The target is a HIT family protein from Streptomyces.

Target sequence: MRPGHTLVVPRREIDRWTDADGALLARCVEVAQAIGQGVRRAWDAPRAGLVIAGFEVPHLHIHVAPVWDMSDFDFTRAKPEEDQSALDDAGKKLRAALLELGYEQARDTDRG

Starting nanobody sequence: QVQLVESGGGLVQPGGSLRLSCAASGIISIIFGMGWYRQAPGKQRELVARSEPGGSLNYADSVKGRFTISRDNDKSTVYLQMNSLKPEDTAVYYCNIMALGSVGLRVLESWGQGTQVTVSS

This is the structural model for those sequences.
């Protein structure tokens, strides 16, 4: 699993993306596009990859990741990321890139 | 975990106006879209107005020219200004958000519990 691998997961429990209603898919793809812009910028990748496989979990997951070649699409051979510090660093990097691209941030209003 | 709090619903006469608010609270970081849906008794939930990730606005045909979605740039709050209200606008109005969580690399969808709008004389 490469740093920057991000999941878009709709709330509705739908197994196969081919059974999902079109309006839901459109919203998810627009979000996936935004994430793709972010990962390309954050990792300086030539492309962002988008994959829907559906073999591991019976719930729609859209995978978006920075990619450099076709081997970056083989998610089934990669061990899960176990280092929480690396996951946290990747998240900060992606969030920073999304802010630079003009996407809005929200803060916990409890803190002001 | 993100909580959405709708307010501003109520009873109004035809031709009147209401302003709905939806505030997202809790730990969120990046917002990709916020918007309004509605559901009348016996009908399916339908889009009313939504702000999309690139800034474009999407309105249902039945509300164009009467309803306006807007957003507070300093806060994760979206508004729906509803003018020239009709009995057909009577429904529960739901807020929806898609946002990158503050932990992990996951975009999550959240719904509010809804606010009732009733338009009757």
């Amino acid at each position: 699993m490469r740093p920057g691998h991000t999941l878009v997961v709709p709330r509705r429990e739908i197994d196969r993306w081919t059974d999902a209603d079109g309006a839901l898919l459109a919203r998810c793809v627009e979000v996936a596009q935004a994430i793709g812009q972010g990962v390309r910028r954050a990792w300086d990748a030539p492309r962002a990859g988008l994959v829907i496989a559906g073999f591991e979990v019976p719930h729609l997951h859209i995978h978006v990741a920075p990619v450099w070649d076709m081997s970056d699409f083989d998610f089934t051979r990669a061990k899960p990321e176990e280092d929480q510090s690396a996951l946290d660093d990747a998240g900060k990097k992606l969030r920073a890139a999304l802010l630079e691209l003009g996407y809005e941030q929200a803060r916990d209003t409890d803190r002001g | 975990q993100v909580q959405l709090v709708e307010s501003g619903g109520g009873l109004v006469q035809p031709g009147g106006s209401l302003r709905l608010s939806c505030a997202a609270s809790g730990i969120i970081s990046i917002i990709f879209g916020m918007g309004w849906y509605r559901q009348a008794p016996g009908k399916q939930r339908e889009l009313v107005a939504r702000s999309e990730p690139g800034g474009s606005l999407n309105y249902a045909d039945s509300v164009k020219g009467r309803f306006t979605i807007s957003r507070d740039n300093d806060k994760s709050t979206v508004y729906l200004q509803m003018n020239s209200l009709k009995p057909e606008d009577t429904a529960v109005y739901y807020c929806n958000i898609m946002a990158l969580g503050s932990v992990g690399l996951r975009v999550l969808e959240s719904w509010g519990q809804g606010t009732q709008v009733t338009v009757s004389s």

Every structure and every effect on binding described here is a computed prediction, and none has been measured.

The E109K variant is predicted to bind far more weakly than the starting design, which remains the current lead. In the binder's CDR3, Glu109 (numbered sequentially along the chain) forms a salt bridge with target Arg27, lies against target Arg11 and hydrogen-bonds to its backbone. Lysine brings a positive charge between these arginines, which probably explains why no reliable complex emerges.

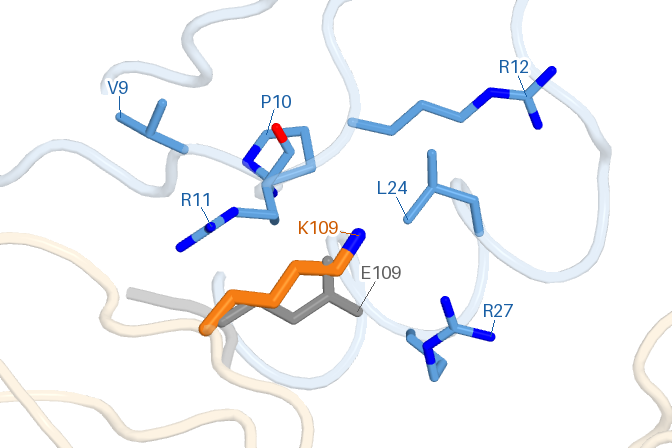
E109K overlaid on the lead's pose near target Arg11 and Arg27, with the old side chain gray, the new one orange and target residues blue. Throughout, dashed lines are the polar contacts of just the one model drawn; the description keeps to bonds found in a majority of the models.

With I30G and L105I in place, the binder appears in prediction to underperform the current lead. Its CDR1 Ile30 rests against target Arg95, Leu98, Leu99 and Gln105, whereas glycine only grazes the target, and neighboring backbone hydrogen bonds disappear. In CDR3, Ile105 keeps the backbone bond to target Leu7 but loses His5 and Leu94. Either loss of packing could be responsible.

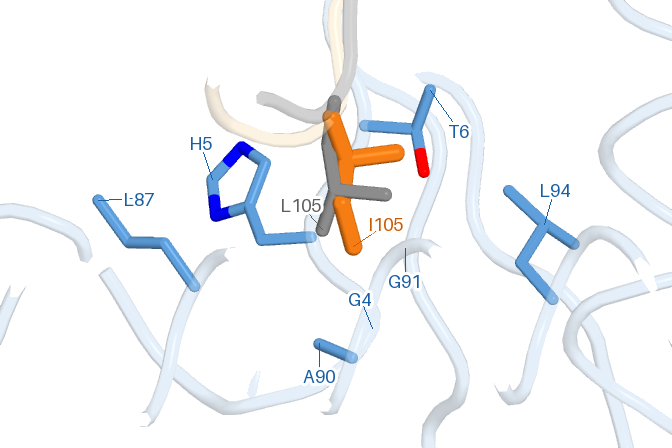
L105I beside target Gly4, Thr6, Ala90 and Leu94.

The variant combining L100D, G101E and G104W is judged far worse than the current lead in predicted binding. Before these CDR3 swaps, binder Leu100 contacts target Leu94, the Gly101 backbone hydrogen-bonds to target Arg95, and Gly104 skims that arginine. Afterward, the binder has no dependable placement. Added charge and lost glycine flexibility are both plausible causes.

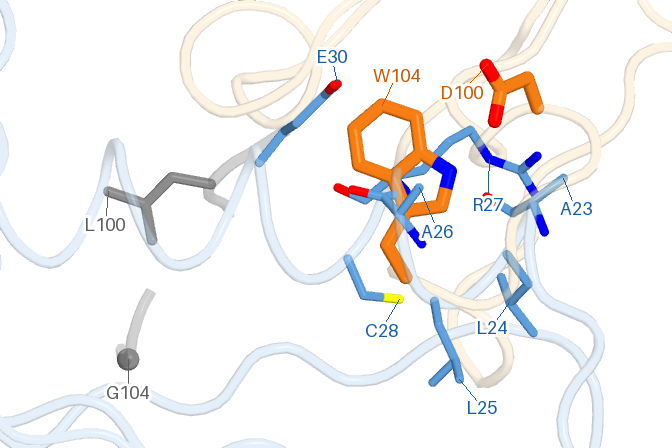
G104W and L100D overlaid on the lead's pose, with target Leu24, Arg27 and Glu30.

Versus the current lead, the F32Y, R50P and E52Y variant is expected to be the weaker binder. Binder Phe32 in CDR1 fills a hydrophobic patch of target Val31, Ala34, Ile35 and Leu98. Tyrosine hydrogen-bonds to the backbone of target Glu30 and Val31 but gives up Ile35 and Leu98. In CDR2, Pro50 loses its hold on target Arg27, which Tyr52 now touches. Removing the like-charge pairings at both CDR2 positions apparently fails to offset the other changes.

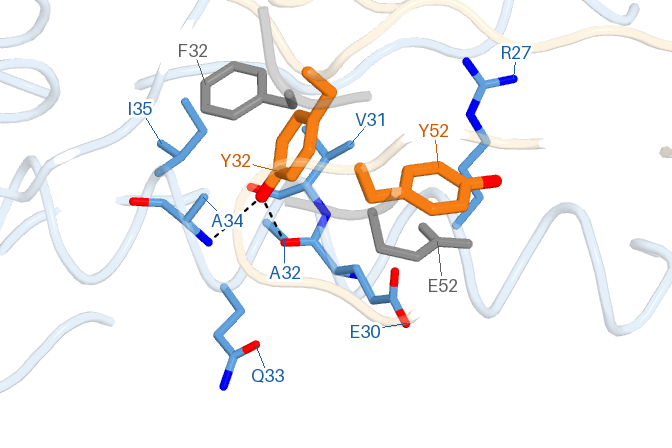
F32Y and E52Y near target Arg27, Glu30, Val31 and Ala34.

The G26H, I31H and G54V variant is predicted to show much weaker binding than the current lead. Binder Ile31 in CDR1 contacts target Ala106 and shares a backbone bond with Glu104, while binder Gly26 and Gly54 brush target Asp108 and Tyr103, respectively. The variant yields no trustworthy complex, perhaps because the new side chains crowd this target loop.

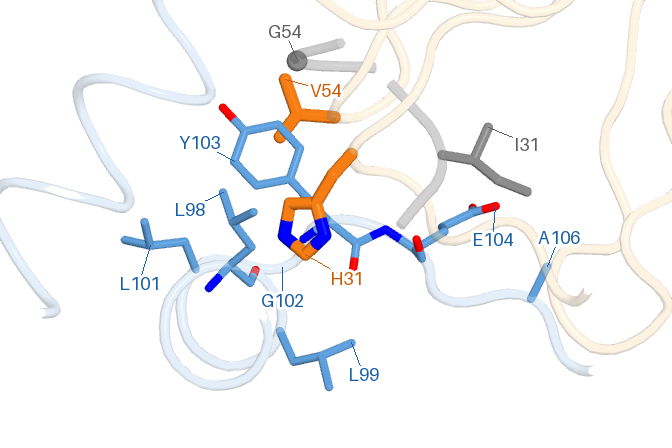
I31H and G54V overlaid on the lead's pose near target Tyr103, Glu104 and Ala106.

With I30D and F32V in place, the modelled binder falls short of the current lead. Its Asp30 gains a salt bridge with target Arg95 but abandons Leu98 and Leu99, and its Val32 reaches only Leu98. The binder shifts as well. The new charge pair seems poor compensation for so much lost hydrophobic contact.

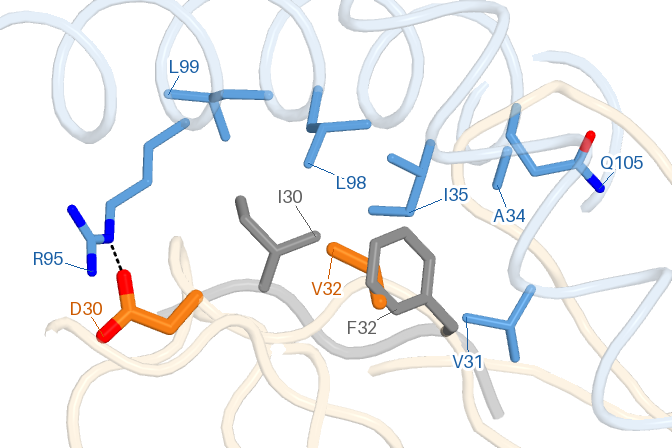
I30D and F32V near target Val31, Ile35, Arg95 and Leu98.

The E109Q variant is rated far below the current lead in predicted binding. Glutamine is about the size of the binder's glutamate and can still hydrogen-bond, yet no convincing complex forms. Together with the lysine result, this suggests that the negative charge itself matters beside target Arg11 and Arg27.

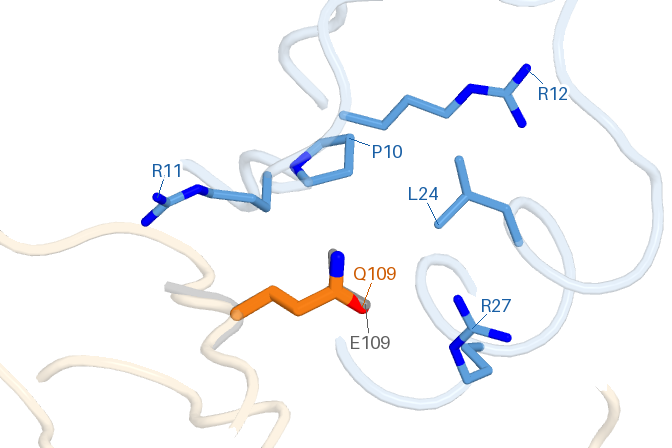
E109Q overlaid on the lead's pose near target Arg11, Arg12 and Arg27.

Compared with the current lead, the I28L variant is expected to bind about equally well, and it is not kept. Either side chain at this CDR1 position lies against target Ala106, so the contact seems indifferent to where the chain branches.

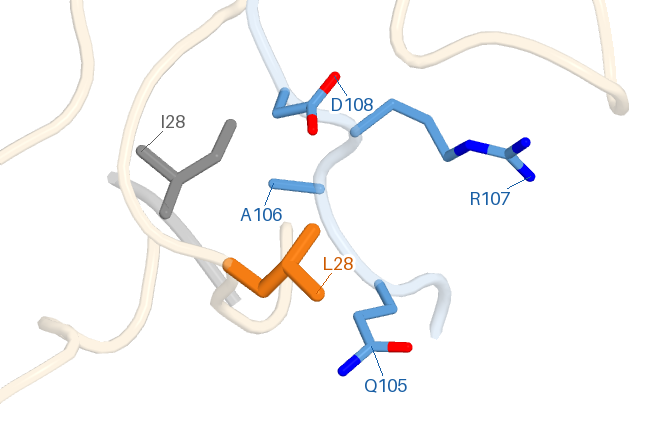
I28L beside target Gln105, Ala106 and Arg107.

The S29G and L100H variant will presumably bind more weakly than the current lead, according to the prediction. Binder Gly29 retains the backbone bond to target Ala106 but loses the serine's hydrogen bond and packing with target Arg95. Binder His100 leaves target Leu94 and only grazes Arg95. Both swaps loosen the grip on the same helix, so neither can be singled out.

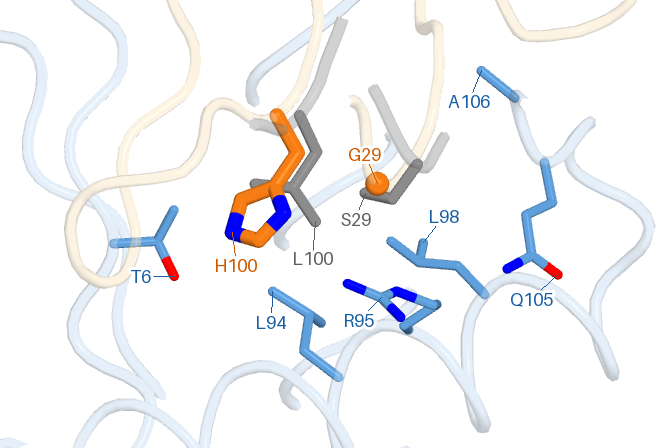
S29G and L100H near target Leu94, Arg95 and Ala106.

With L105Q in place, the binder is predicted to match the current lead, which stays unchanged. Glutamine gives up the leucine's contacts with target Ala90, Gly91 and Leu94 but adds a hydrogen bond to the Gly4 backbone. It still touches target His5 and Thr6 and keeps the backbone bond to Leu7, so polar contact may be substituting for hydrophobic packing.

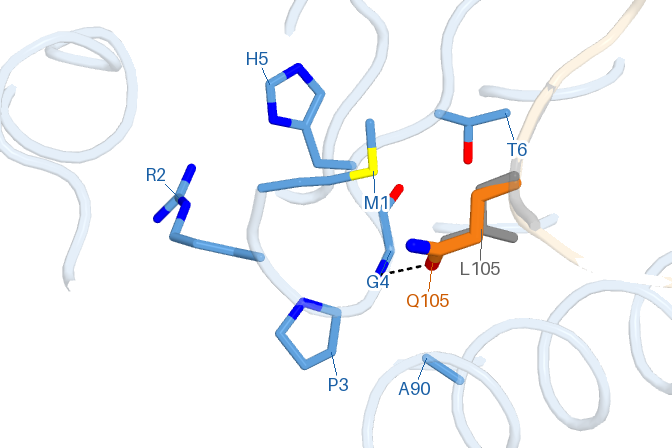
L105Q beside target Gly4, His5 and Thr6.

The I30N, L100R and R106K variant is judged far worse than the current lead in computed binding. Binder Ile30 and Leu100 normally cover the target helix around Leu94 and Leu98, and binder Arg106 lies on target Leu7. The variant finds no credible position. Putting polar groups against the helix's leucines is a likely cause, though the lysine may contribute.

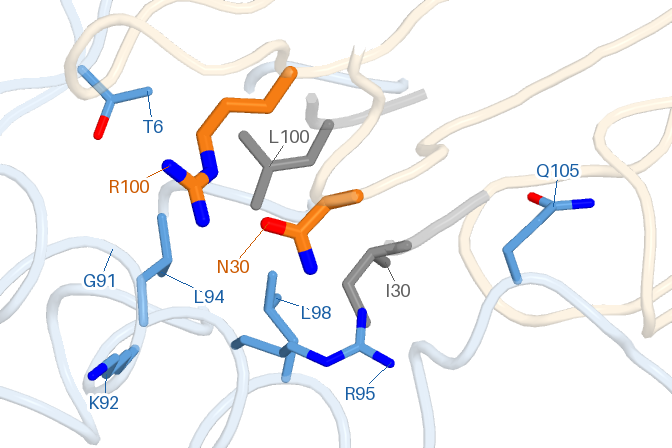
I30N and L100R near target Leu94, Arg95 and Leu98.

Against the current lead, the P53I and V103G variant is predicted to be the stronger binder, and both swaps are carried forward. In CDR2, Pro53 touches target Glu30, whereas isoleucine meets Tyr103, a more natural partner for a hydrocarbon side chain. In CDR3, Val103 skims target Arg95, while glycine drifts toward Gln84, Leu87 and Asp88. Either swap could supply the gain, which comes even though binder Leu100 loses contact with target Leu94.

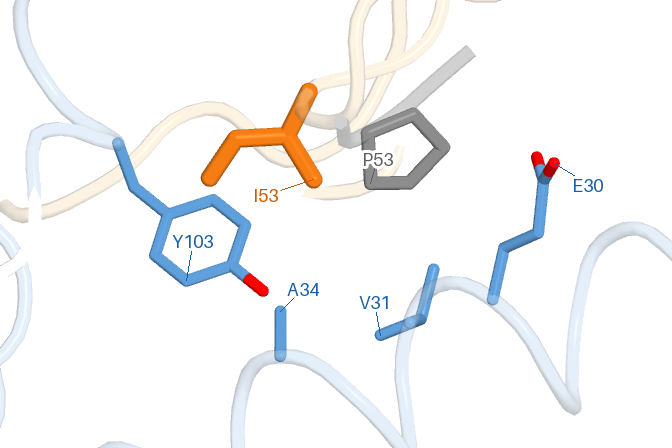
P53I with target Glu30, Ala34 and Tyr103.

The F32V and M98P variant is expected to show far weaker binding than the current lead. Valine removes the binder's ring from the patch around target Val31 and Ile35. Proline replaces CDR3 Met98, which only brushes target Val8 and Arg27, and may distort the base of the loop. No reliable complex remains to help separate these effects.

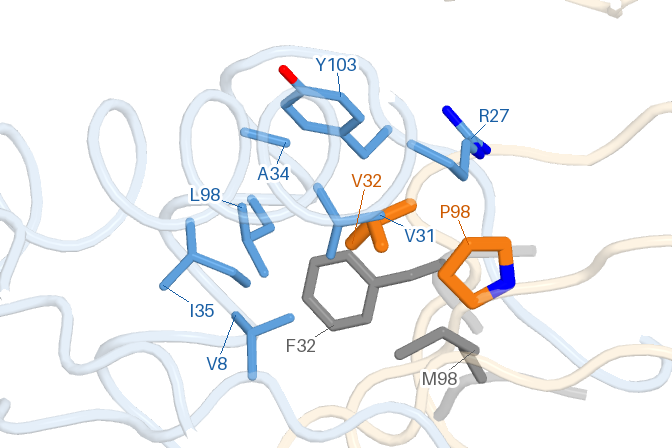
F32V and M98P near target Val8, Arg27, Val31 and Ile35.

With G104S in place, the binder is predicted to outbind the current lead and takes its place. Serine, like the glycine before it, hardly reaches target Leu87, so its own contacts do not explain the gain. The binder shifts, however: its Gly103 backbone hydrogen-bonds to target Asp88, Leu105 meets target Leu87, and Arg106 hydrogen-bonds to target His61. Serine may favor a better-fitting CDR3 shape.

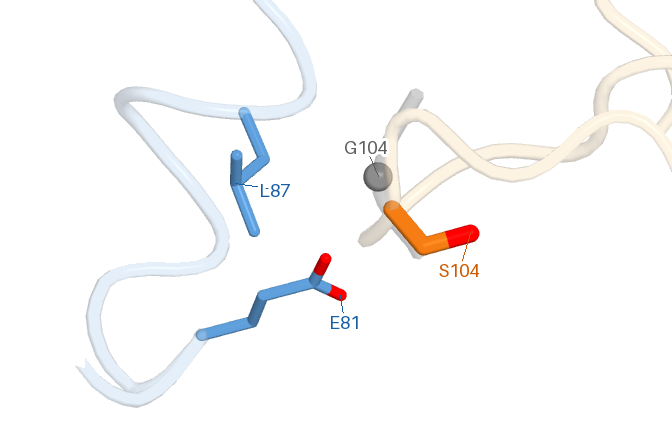
G104S near target Glu81 and Leu87.

The S29T variant is judged better than the current lead in predicted binding and is adopted. By this stage, binder Ser29 makes only glancing contact with target Gly91 and Arg95. Threonine settles against both, and its backbone hydrogen-bonds to Arg95. The extra methyl group probably fills space beside the helix, where target Gly91 leaves room.

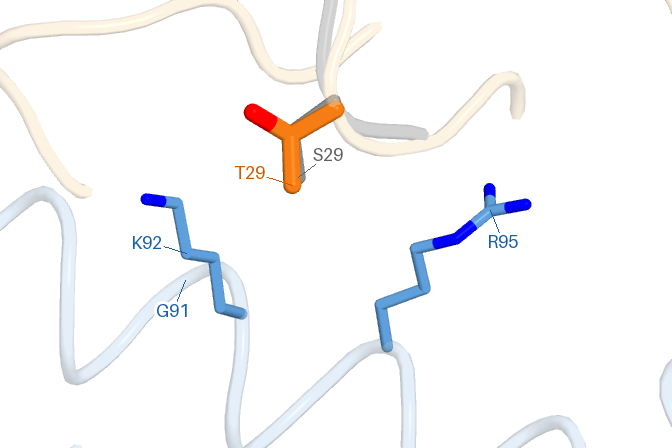
S29T beside target Gly91, Lys92 and Arg95.

Versus the current lead, the S56G, M98F and L108E variant is expected to bind more strongly, and it becomes the new lead. Where binder Met98 only grazes target Val8, phenylalanine nestles among Val8, Pro10, Arg27, Cys28 and Val31. That filling is the likeliest benefit, although no variant isolates it. Binder Gly56 loses a hydrogen bond to target Glu30, and Glu108 largely lets go of target Val9. Meanwhile, the salt bridge with target Arg27 passes from binder Glu109 to Glu52, and binder Ile28 and Ile53 gain backbone bonds to target Thr109 and Gln105, respectively.

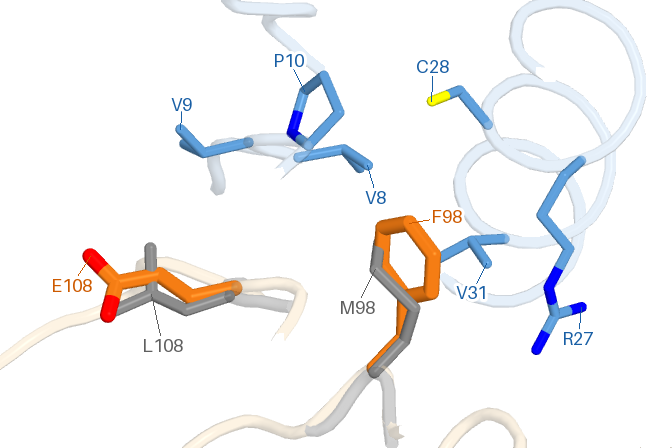
M98F and L108E with target Val8, Val9, Pro10, Arg27 and Val31.

The G103L, S104F and V107G variant is predicted to bind far more weakly than the current lead. Binder Leu103 loses the backbone bond to target Asp88, and Phe104 finds no lasting partner. Gly107 preserves the backbone pairing with target Leu7 and Val9 but lacks the valine's reach to Ile35. The binder shifts, suggesting that this pairing alone cannot make up for a bulkier loop tip and lost packing.

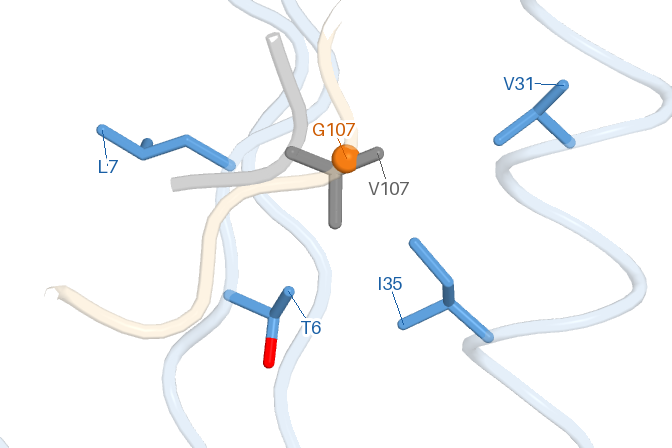
V107G near target Leu7, Val31 and Ile35.

With G103S in place, the binder is expected to underperform the current lead, so glycine stays. Serine trades the backbone bond to target Asp88 for a hydrogen bond to Gln84. The binder moves and loses its backbone bonds to target Gln105 and Thr109. Even a small side chain here seems to disturb the fit.

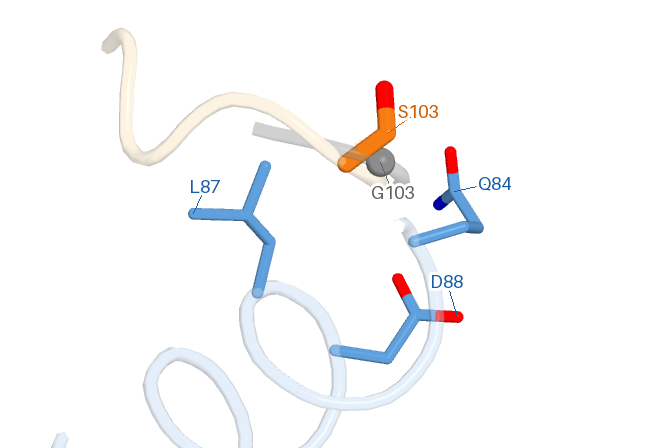
G103S beside target Gln84, Leu87 and Asp88.

The best design overall carries S29T, P53I, S56G, M98F, V103G, G104S and L108E, and its predicted binding is far better than that of the starting nanobody.

Final sequence: QVQLVESGGGLVQPGGSLRLSCAASGIITIIFGMGWYRQAPGKQRELVARSEIGGGLNYADSVKGRFTISRDNDKSTVYLQMNSLKPEDTAVYYCNIFALGSGSLRVEESWGQGTQVTVSS

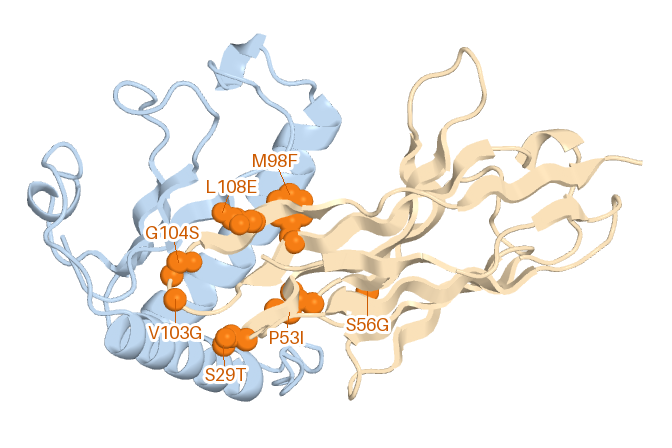
The whole final complex, with the target pale blue, the binder pale orange and side chains that differ from the start as orange spheres.

The predictions favor a binder whose CDR3 pairs with the target strand at Leu7 and Val9 through the backbones of positions 105, 107 and 109. Around that pairing, they favor hydrophobic side chains: binder Val107 against target Ile35, Phe32 across target Val31, Ala34 and Leu98, Ile30 along target Leu94 to Leu98, Phe98 between target Val8 and Val31, and Ile53 beside target Tyr103. Most of the evidence for these comes from combined swaps.

Single swaps give the clearest preferences on the binder: an acid at 109 near the target's arginines, threonine at 29 against target Gly91 and Arg95, glycine at 103 by target Asp88, and serine at 104. Position 28 tolerates leucine, and 105 tolerates glutamine. The predictions argue against neutralizing or reversing the charge at 109 and, less cleanly, against shrinking the side chains at 30, 32 and 107, making 30 or 100 polar, or adding bulk at the CDR3 tip.